Our target is the ribosome-associated translation inhibitor RaiA, from Actinomycetota.

Target sequence: MRIEVRGRNVEVTDEMREQVTQKFKRIGQQLSPLARVEVVLSEEQNPAIADKCVAEATLQMKGATLHAHEATPEMTHTIHELAEDVGRQVKRHREKRRKRSRTRRLVNEMRGRPPGGASASL

Starting nanobody, numbered sequentially along the chain: QVQLVESGGGLVQPRGSLRLSCAASGFVSYIARVSWYRQAPGKEREMVSTILISKGRTNYSDSVKGRFTISRDNAKNTVYLHMNSLKPEDTAVYYCNAHTMYGDPWGQGTQVTVSS

Modelled complex:
Amino acid sequence: MRIEVRGRNVEVTDEMREQVTQKFKRIGQQLSPLARVEVVLSEEQNPAIADKCVAEATLQMKGATLHAHEATPEMTHTIHELAEDVGRQVKRHREKRRKRSRTRRLVNEMRGRPPGGASASL
Amino acid sequence: QVQLVESGGGLVQPRGSLRLSCAASGFVSYIARVSWYRQAPGKEREMVSTILISKGRTNYSDSVKGRFTISRDNAKNTVYLHMNSLKPEDTAVYYCNAHTMYGDPWGQGTQVTVSS
């Protein structure tokens, strides 16, 4: 999976980039090598907003685009929460695909059954 | 990419109520947080309330706690500010703002006037 990290109103440090890369590398092990994620790290500029550290992700994968966003007072925690959210969405998407594939196999097995099944087309 | 349109402002008596709406359009899946701000004449724009779209977590300025409620309707891509127990000090232009991965667009604002 290609992982791109970008900053908006914040300097992306080597530590932040490494944290994002490690977290999303583990998620990417469940996906095609062609999957891509863009992670944007940003800060709210208004001091009245306590959850100023924002992290947002767009994951492009086969058959879906997933979006996630998290905000907390600390960027390390925000990145952690973002990765947990993306991981949950990937898991849900994989479960839906497994269910569709299982249904398709059952239908194909029914059509290959002996003539008793074929007469049901009445 | 994201456009915001406020509505629901008007003239109201003290202790009255209003509901403001912030309708979002465009790439709404990119919106992380929606915030209400207000600006009275001659004053700086101040944060009133925020809502984190993914978790629904809300925050309020001390001046509006207990009187204002922020909420969202994901089906309509709309955030509301329910204003109760209005005071003359609440008179301002109210703006909604979105924090997105591509920028922080503002609406054009809606006037709220609380008069005795």

Every structure and binding effect we will see is computed rather than measured.

## Trial 1: Met101

Of the two, the starting design and the Met101→Ile variant, the better predicted binder is the starting design, by far. In CDR3, Met101 lies against the target's Val40 and Glu56, and its backbone hydrogen-bonds to Arg6 and Glu56. The variant cannot be placed reliably. Isoleucine branches near the backbone and may not fit where flexible methionine does.

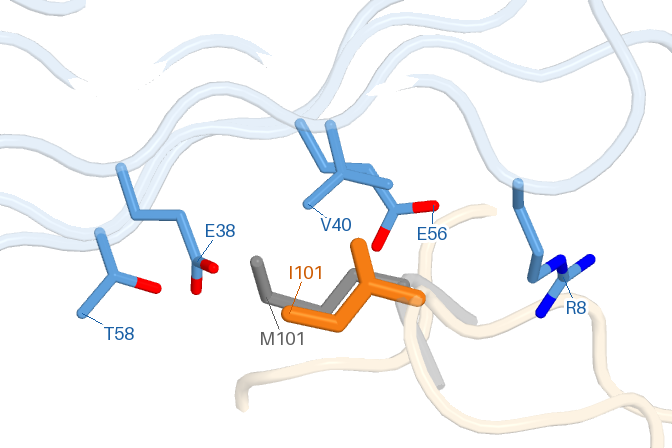
Met101→Ile near the target's Val40 and Glu56, with the old side chain gray, the new one orange and target residues blue. In every panel, a dashed line is a polar contact in that particular model; some don't hold up in repeat predictions, and the text doesn't count them.

## Trial 2: Ser29

Predicted binding strength for Ser29→Ala is higher than for the parent, our best design so far. This CDR1 position keeps touching the target's His67 but loses a backbone hydrogen bond to His69. The contacts don't explain the gain, though the hydroxyl appears dispensable. This variant becomes the parent.

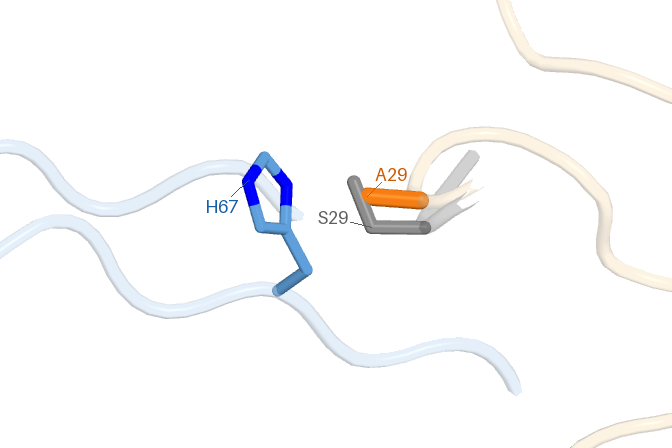
Ser29→Ala beside the target's His67.

## Trial 3: Leu52

Predicted affinity for Leu52→Pro goes down sharply. Leu52, in CDR2, only grazes the target's Ala71, yet with proline we get no dependable complex. Proline restricts the backbone and removes its amide hydrogen, so the loop's shape may be what suffers. We keep leucine.

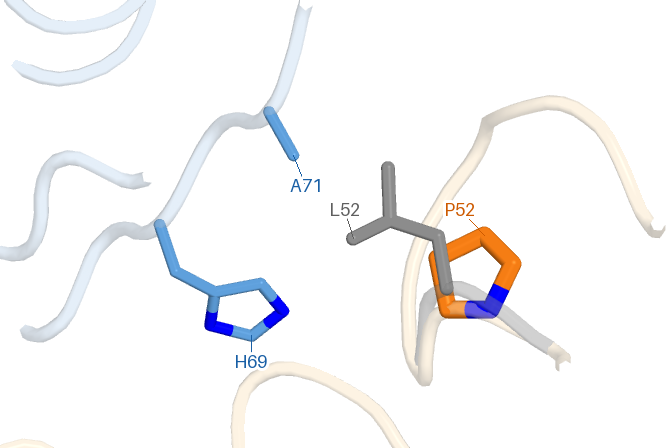
Leu52→Pro, overlaid on the parent's pose, near the target's His69 and Ala71.

## Trial 4: Tyr30 and His99

Now we evaluate Tyr30→Leu/His99→Arg, and the result is predicted to bind more tightly than the parent. In CDR1, leucine takes over tyrosine's contact with the target's His67. In CDR3, His99 hydrogen-bonds to the target's Ser42 and Glu44 and touches Val54. Arginine keeps the Ser42 bond and forms salt bridges with Glu44 and Glu56, although it sits near the target's positive Arg8.

Elsewhere, the binder's Ala32 and Leu52 gain contacts with the target's His69, while its Tyr37 loses a hydrogen bond to the target's Asn46. A positive charge between glutamates makes chemical sense, but we cannot divide the credit. Both replacements enter the parent.

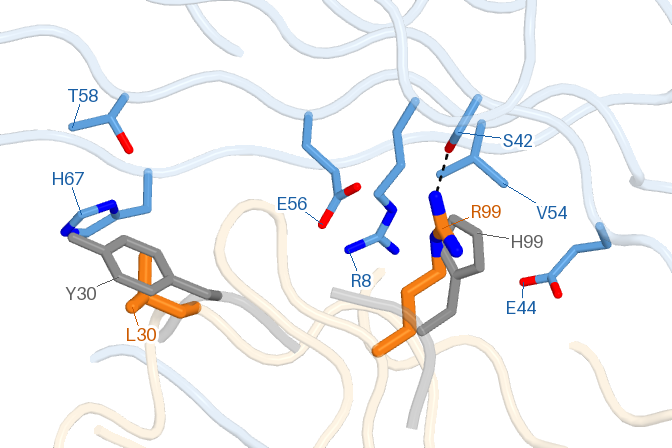
Tyr30→Leu/His99→Arg with the target's His67, Arg8, Ser42, Glu44 and Glu56.

## Trial 5: Leu30 and Lys55

If we introduce Leu30→Arg/Lys55→Arg, we see much looser predicted binding. Arg30 only skims the target's Glu56 and His67, giving up leucine's firmer contact with His67. In CDR2, Arg55 preserves lysine's salt bridges to the target's Glu70 and Glu81 but comes close to its Arg88. Poorer packing or charge repulsion could be responsible, and we keep neither replacement.

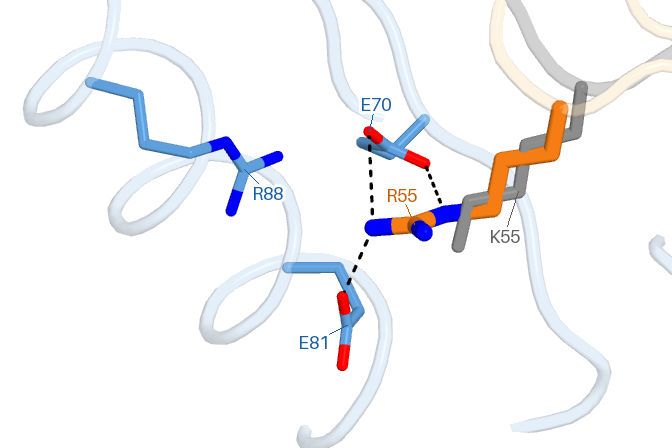
Lys55→Arg among the target's Glu70, Glu81 and Arg88.

## Trial 6: Ala32

Between the parent and Ala32→Thr, the prediction strongly favors the parent. Both side chains at this CDR1 position touch the target's Glu56 and His69. With threonine, however, the backbone hydrogen bond to His69 passes to the binder's Ile31, and the binder's Thr50 loses contact with the target's Ile49. The extra bulk may nudge the interface out of place.

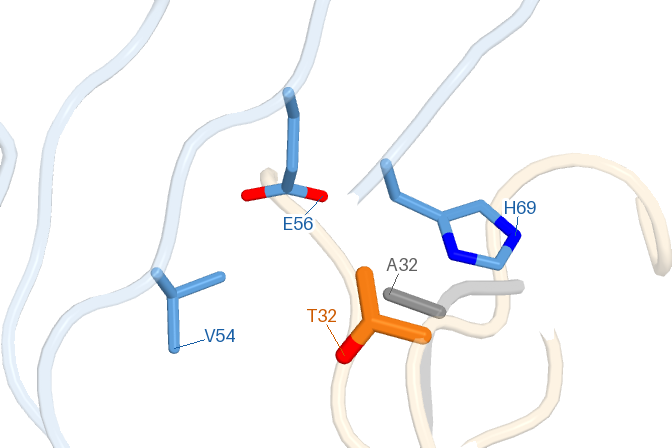
Ala32→Thr against the target's Glu56 and His69.

## Trial 7: Arg33 and Asp104

Computed binding strength for Arg33→Pro/Asp104→Tyr is far below the parent's. Arg33 in CDR1 forms salt bridges with the target's Glu44 and Asp51, and Asp104 in CDR3 pairs with the target's Arg8. The variant has no trustworthy placement. Both charges are gone and proline constrains the backbone, so we have several possible causes.

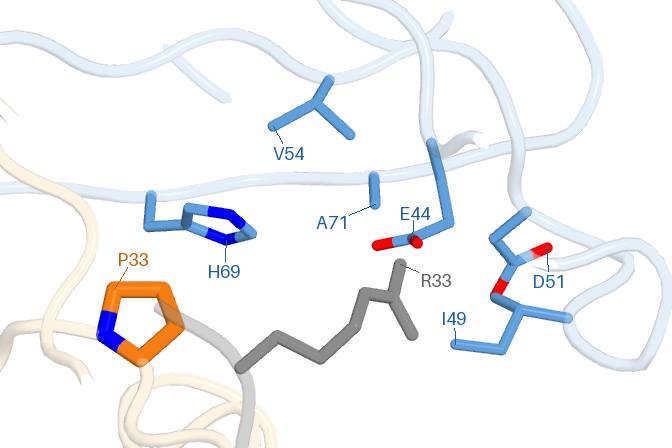
Arg33→Pro near the target's Glu44 and Asp51.

## Trial 8: Asp104

Predicted affinity for Asp104→Glu falls steeply. The salt bridge with the target's Arg8 survives, and the binder's Met101 even gains a backbone hydrogen bond to that arginine. Farther away, the binder's Lys55 loses its bridge to the target's Glu70. A longer acid may shift the docking, but the contacts hardly explain so large a drop.

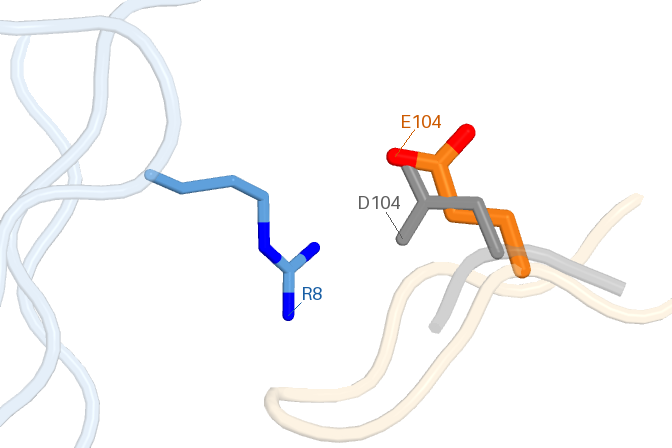
Asp104→Glu facing the target's Arg8.

## Trial 9: Ala32 and Tyr102

Next comes Ala32→His/Tyr102→Asn, which is modelled as a much looser binder than the parent. Ala32 nestles against the target's Glu56 and His69, while Tyr102 in CDR3 hydrogen-bonds to the target's Glu38. No convincing complex emerges. Crowding at position 32 would fit the threonine result, but the shorter reach of Asn102 could also matter.

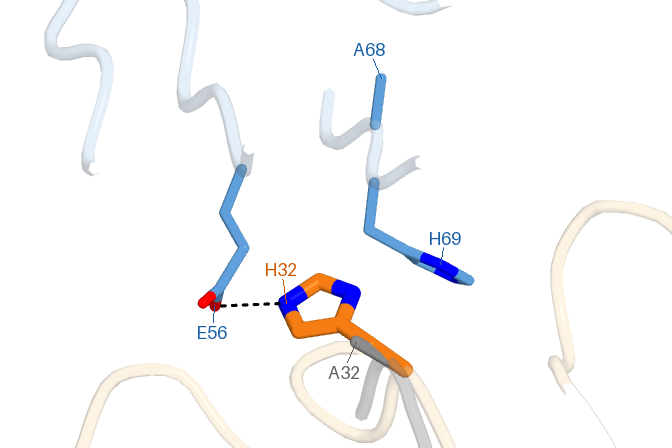
Ala32→His near the target's Glu56, Ala68 and His69.

## Trial 10: Leu52

If we introduce Leu52→Pro into the current parent, we see far weaker predicted binding. Leucine here touches the target's His69 and Ala71, whereas proline makes no lasting contact. The binder's Ala32 also loses its hold on the target's Glu56 and its hydrogen bond to His69, suggesting that the disturbance spreads to CDR1.

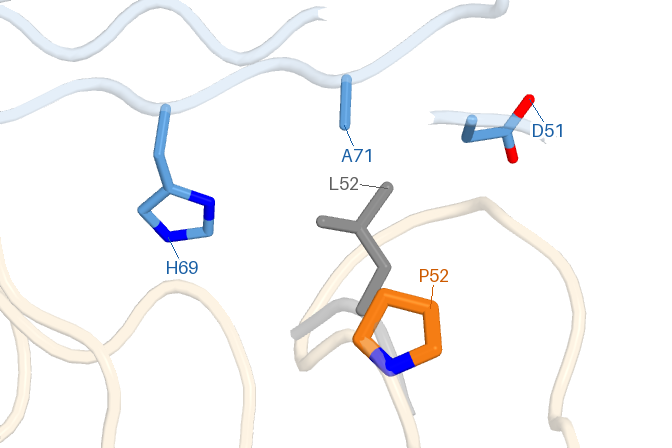
Leu52→Pro near the target's Asp51, His69 and Ala71.

## Trial 11: Ile31

Of the parent and Ile31→Leu, the parent is the better predicted binder. Ile31, in CDR1, just brushes the target's His69, while leucine makes a backbone hydrogen bond to it. The contacts don't account for the decline, and we see that an added hydrogen bond need not improve a design.

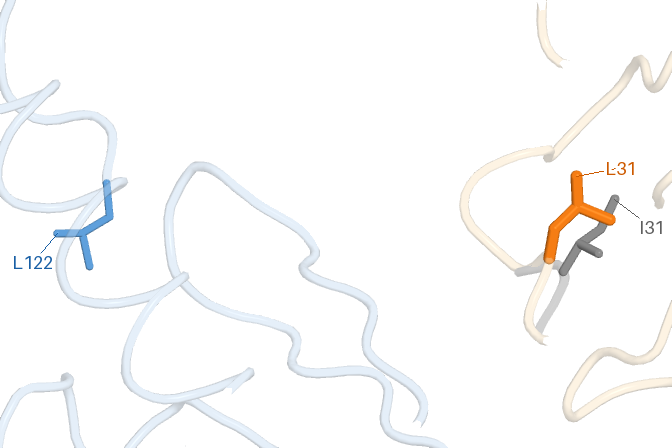
Ile31→Leu, shown with the target's Leu122.

## Trial 12: Arg99 and Thr100

Modelled binding strength for Arg99→Glu/Thr100→Arg is much lower than for the parent. Arg99 bridges the target's Glu44 and Glu56, and the backbone of Thr100 hydrogen-bonds to the target's Arg8. The variant's placement is uncertain. In the parent's arrangement, each new side chain would be near its own kind of charge, so repulsion is plausible at either position.

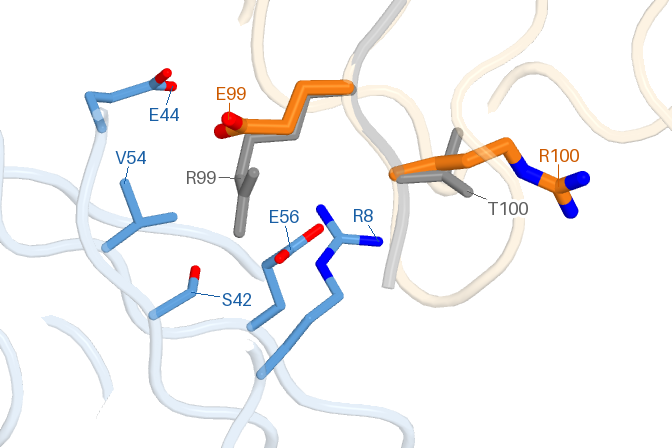
Arg99→Glu/Thr100→Arg, overlaid on the parent's pose, with the target's Arg8, Glu44 and Glu56.

## Trial 13: Leu30

Expected affinity for Leu30→Phe drops a long way. Leucine rests against the target's His67, but phenylalanine yields no reliable complex. Remember that tyrosine made this same contact in the starting design, so ring size alone is a poor explanation. The missing hydroxyl or the changed surroundings might matter.

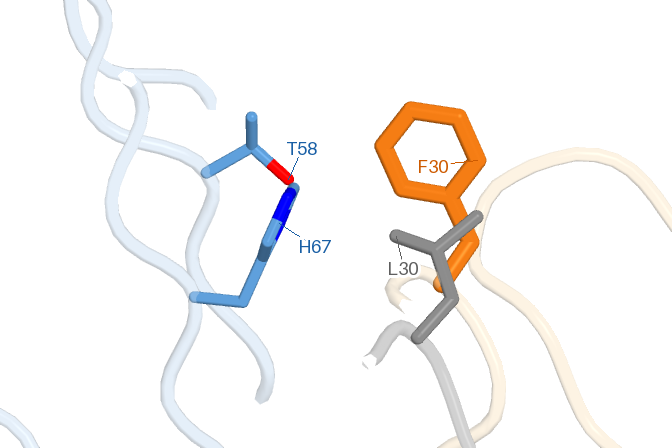
Leu30→Phe near the target's Thr58 and His67.

## Trial 14: Leu52 and Ser54

We turn to Leu52→Asp/Ser54→Thr, predicted to bind far more loosely than the parent. Aspartate gives up leucine's contacts with the target's His69 and Ala71. Also in CDR2, Thr54 retains a hydrogen bond to His69 but loses serine's backbone bond and packing there. An acid near the target's Asp51 may be unwelcome, though threonine could share the blame.

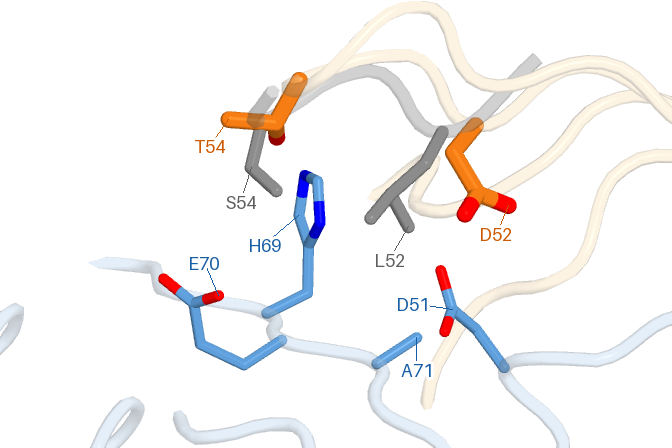
Leu52→Asp/Ser54→Thr with the target's Asp51, His69, Glu70 and Ala71.

## Trial 15: Thr100

With Thr100→Asn, we see much looser computed binding. The backbone hydrogen bond to the target's Arg8 remains, but over in CDR2, Ile53 loses the target's His69 and Lys55 loses the target's Glu81. Perhaps threonine's branched side chain helps shape CDR3; the local contact offers no explanation.

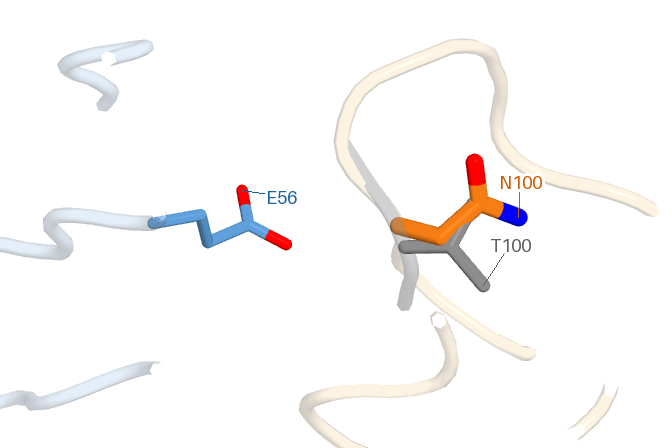
Thr100→Asn near the target's Glu56.

## Trial 16: Val34 and Ser54

Of the parent and Val34→Phe/Ser54→Tyr, the better predicted binder is the parent, by a wide margin. Val34 in CDR1 has no persistent target contact, while Ser54 fits against the target's His69 and hydrogen-bonds to it. The variant finds no credible binding position. Tyrosine may crowd that strand, or phenylalanine may disturb the nanobody itself.

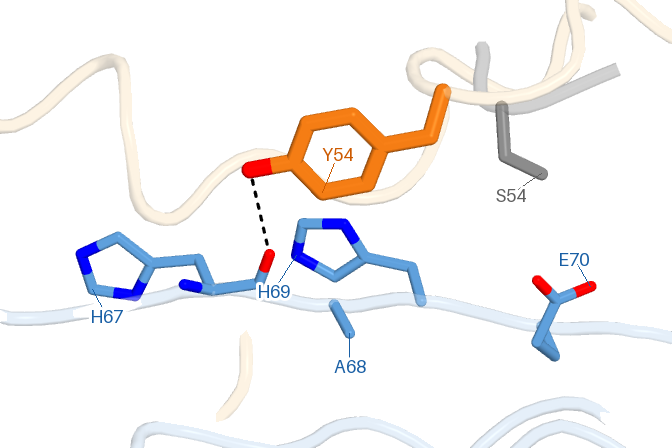
Ser54→Tyr beside the target's strand from His67 to Glu70.

## Trial 17: Leu52

Predicted binding strength for Leu52→Phe is higher than for the parent. Leucine touches the target's His69 and Ala71; phenylalanine keeps Ala71 and trades His69 for Ile49 and Asp51 in a target loop. The binder's Met47 also reaches Ile49, and its Ser54 gains a hydrogen bond to the target's Glu70 while losing its backbone bond to His69.

The broad nonpolar ring seems to span loop and strand better than leucine, a reach that proline and aspartate also lack. We keep this replacement.

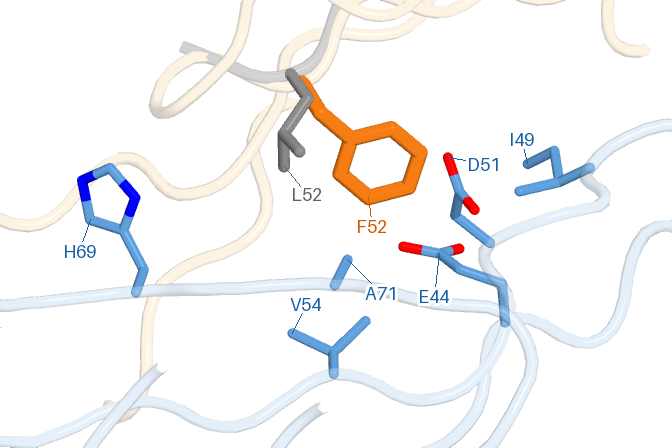
Leu52→Phe with the target's Ile49, Asp51, His69 and Ala71.

## What the target asks for

Our best design carries Ser29→Ala/Tyr30→Leu/Leu52→Phe/His99→Arg. It is predicted to bind far better than the start, with a confidently modelled interface.

Final sequence: QVQLVESGGGLVQPRGSLRLSCAASGFVALIARVSWYRQAPGKEREMVSTIFISKGRTNYSDSVKGRFTISRDNAKNTVYLHMNSLKPEDTAVYYCNARTMYGDPWGQGTQVTVSS

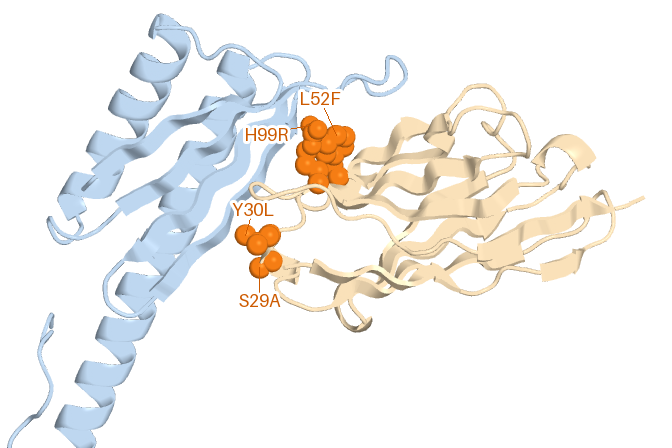
The final complex, with the target pale blue, the binder pale orange and the side chains that differ from the start as orange spheres.

Along the target's His67 to Ala71 strand, the predictions favor small or aliphatic CDR1 side chains: Ala29 and Leu30 against His67, and Ile31 and Ala32 beside His69. In CDR2 they favor an aromatic Phe52 reaching the target's Ile49, with Ser54 staying small. In CDR3 they favor flexible Met101 across the target's Glu38, Val40 and Thr58, with Thr100 beside it.

The modelled interface also matches charges. The binder's Arg33 and Arg99 meet the target's Glu44, its Arg57 meets Asp51, its Lys55 meets Glu70 and Glu81, and its Asp104 meets Arg8. Several of these were tested only in paired replacements, and Arg57 not at all.

The predictions argue against proline at binder position 52, added bulk at 32 and, less certainly, like charges brought together. They also warn us about conservative swaps: Met101→Ile, Asp104→Glu and Ile31→Leu all weaken predicted binding, so this target appears to need the matching shape as well as the matching chemistry.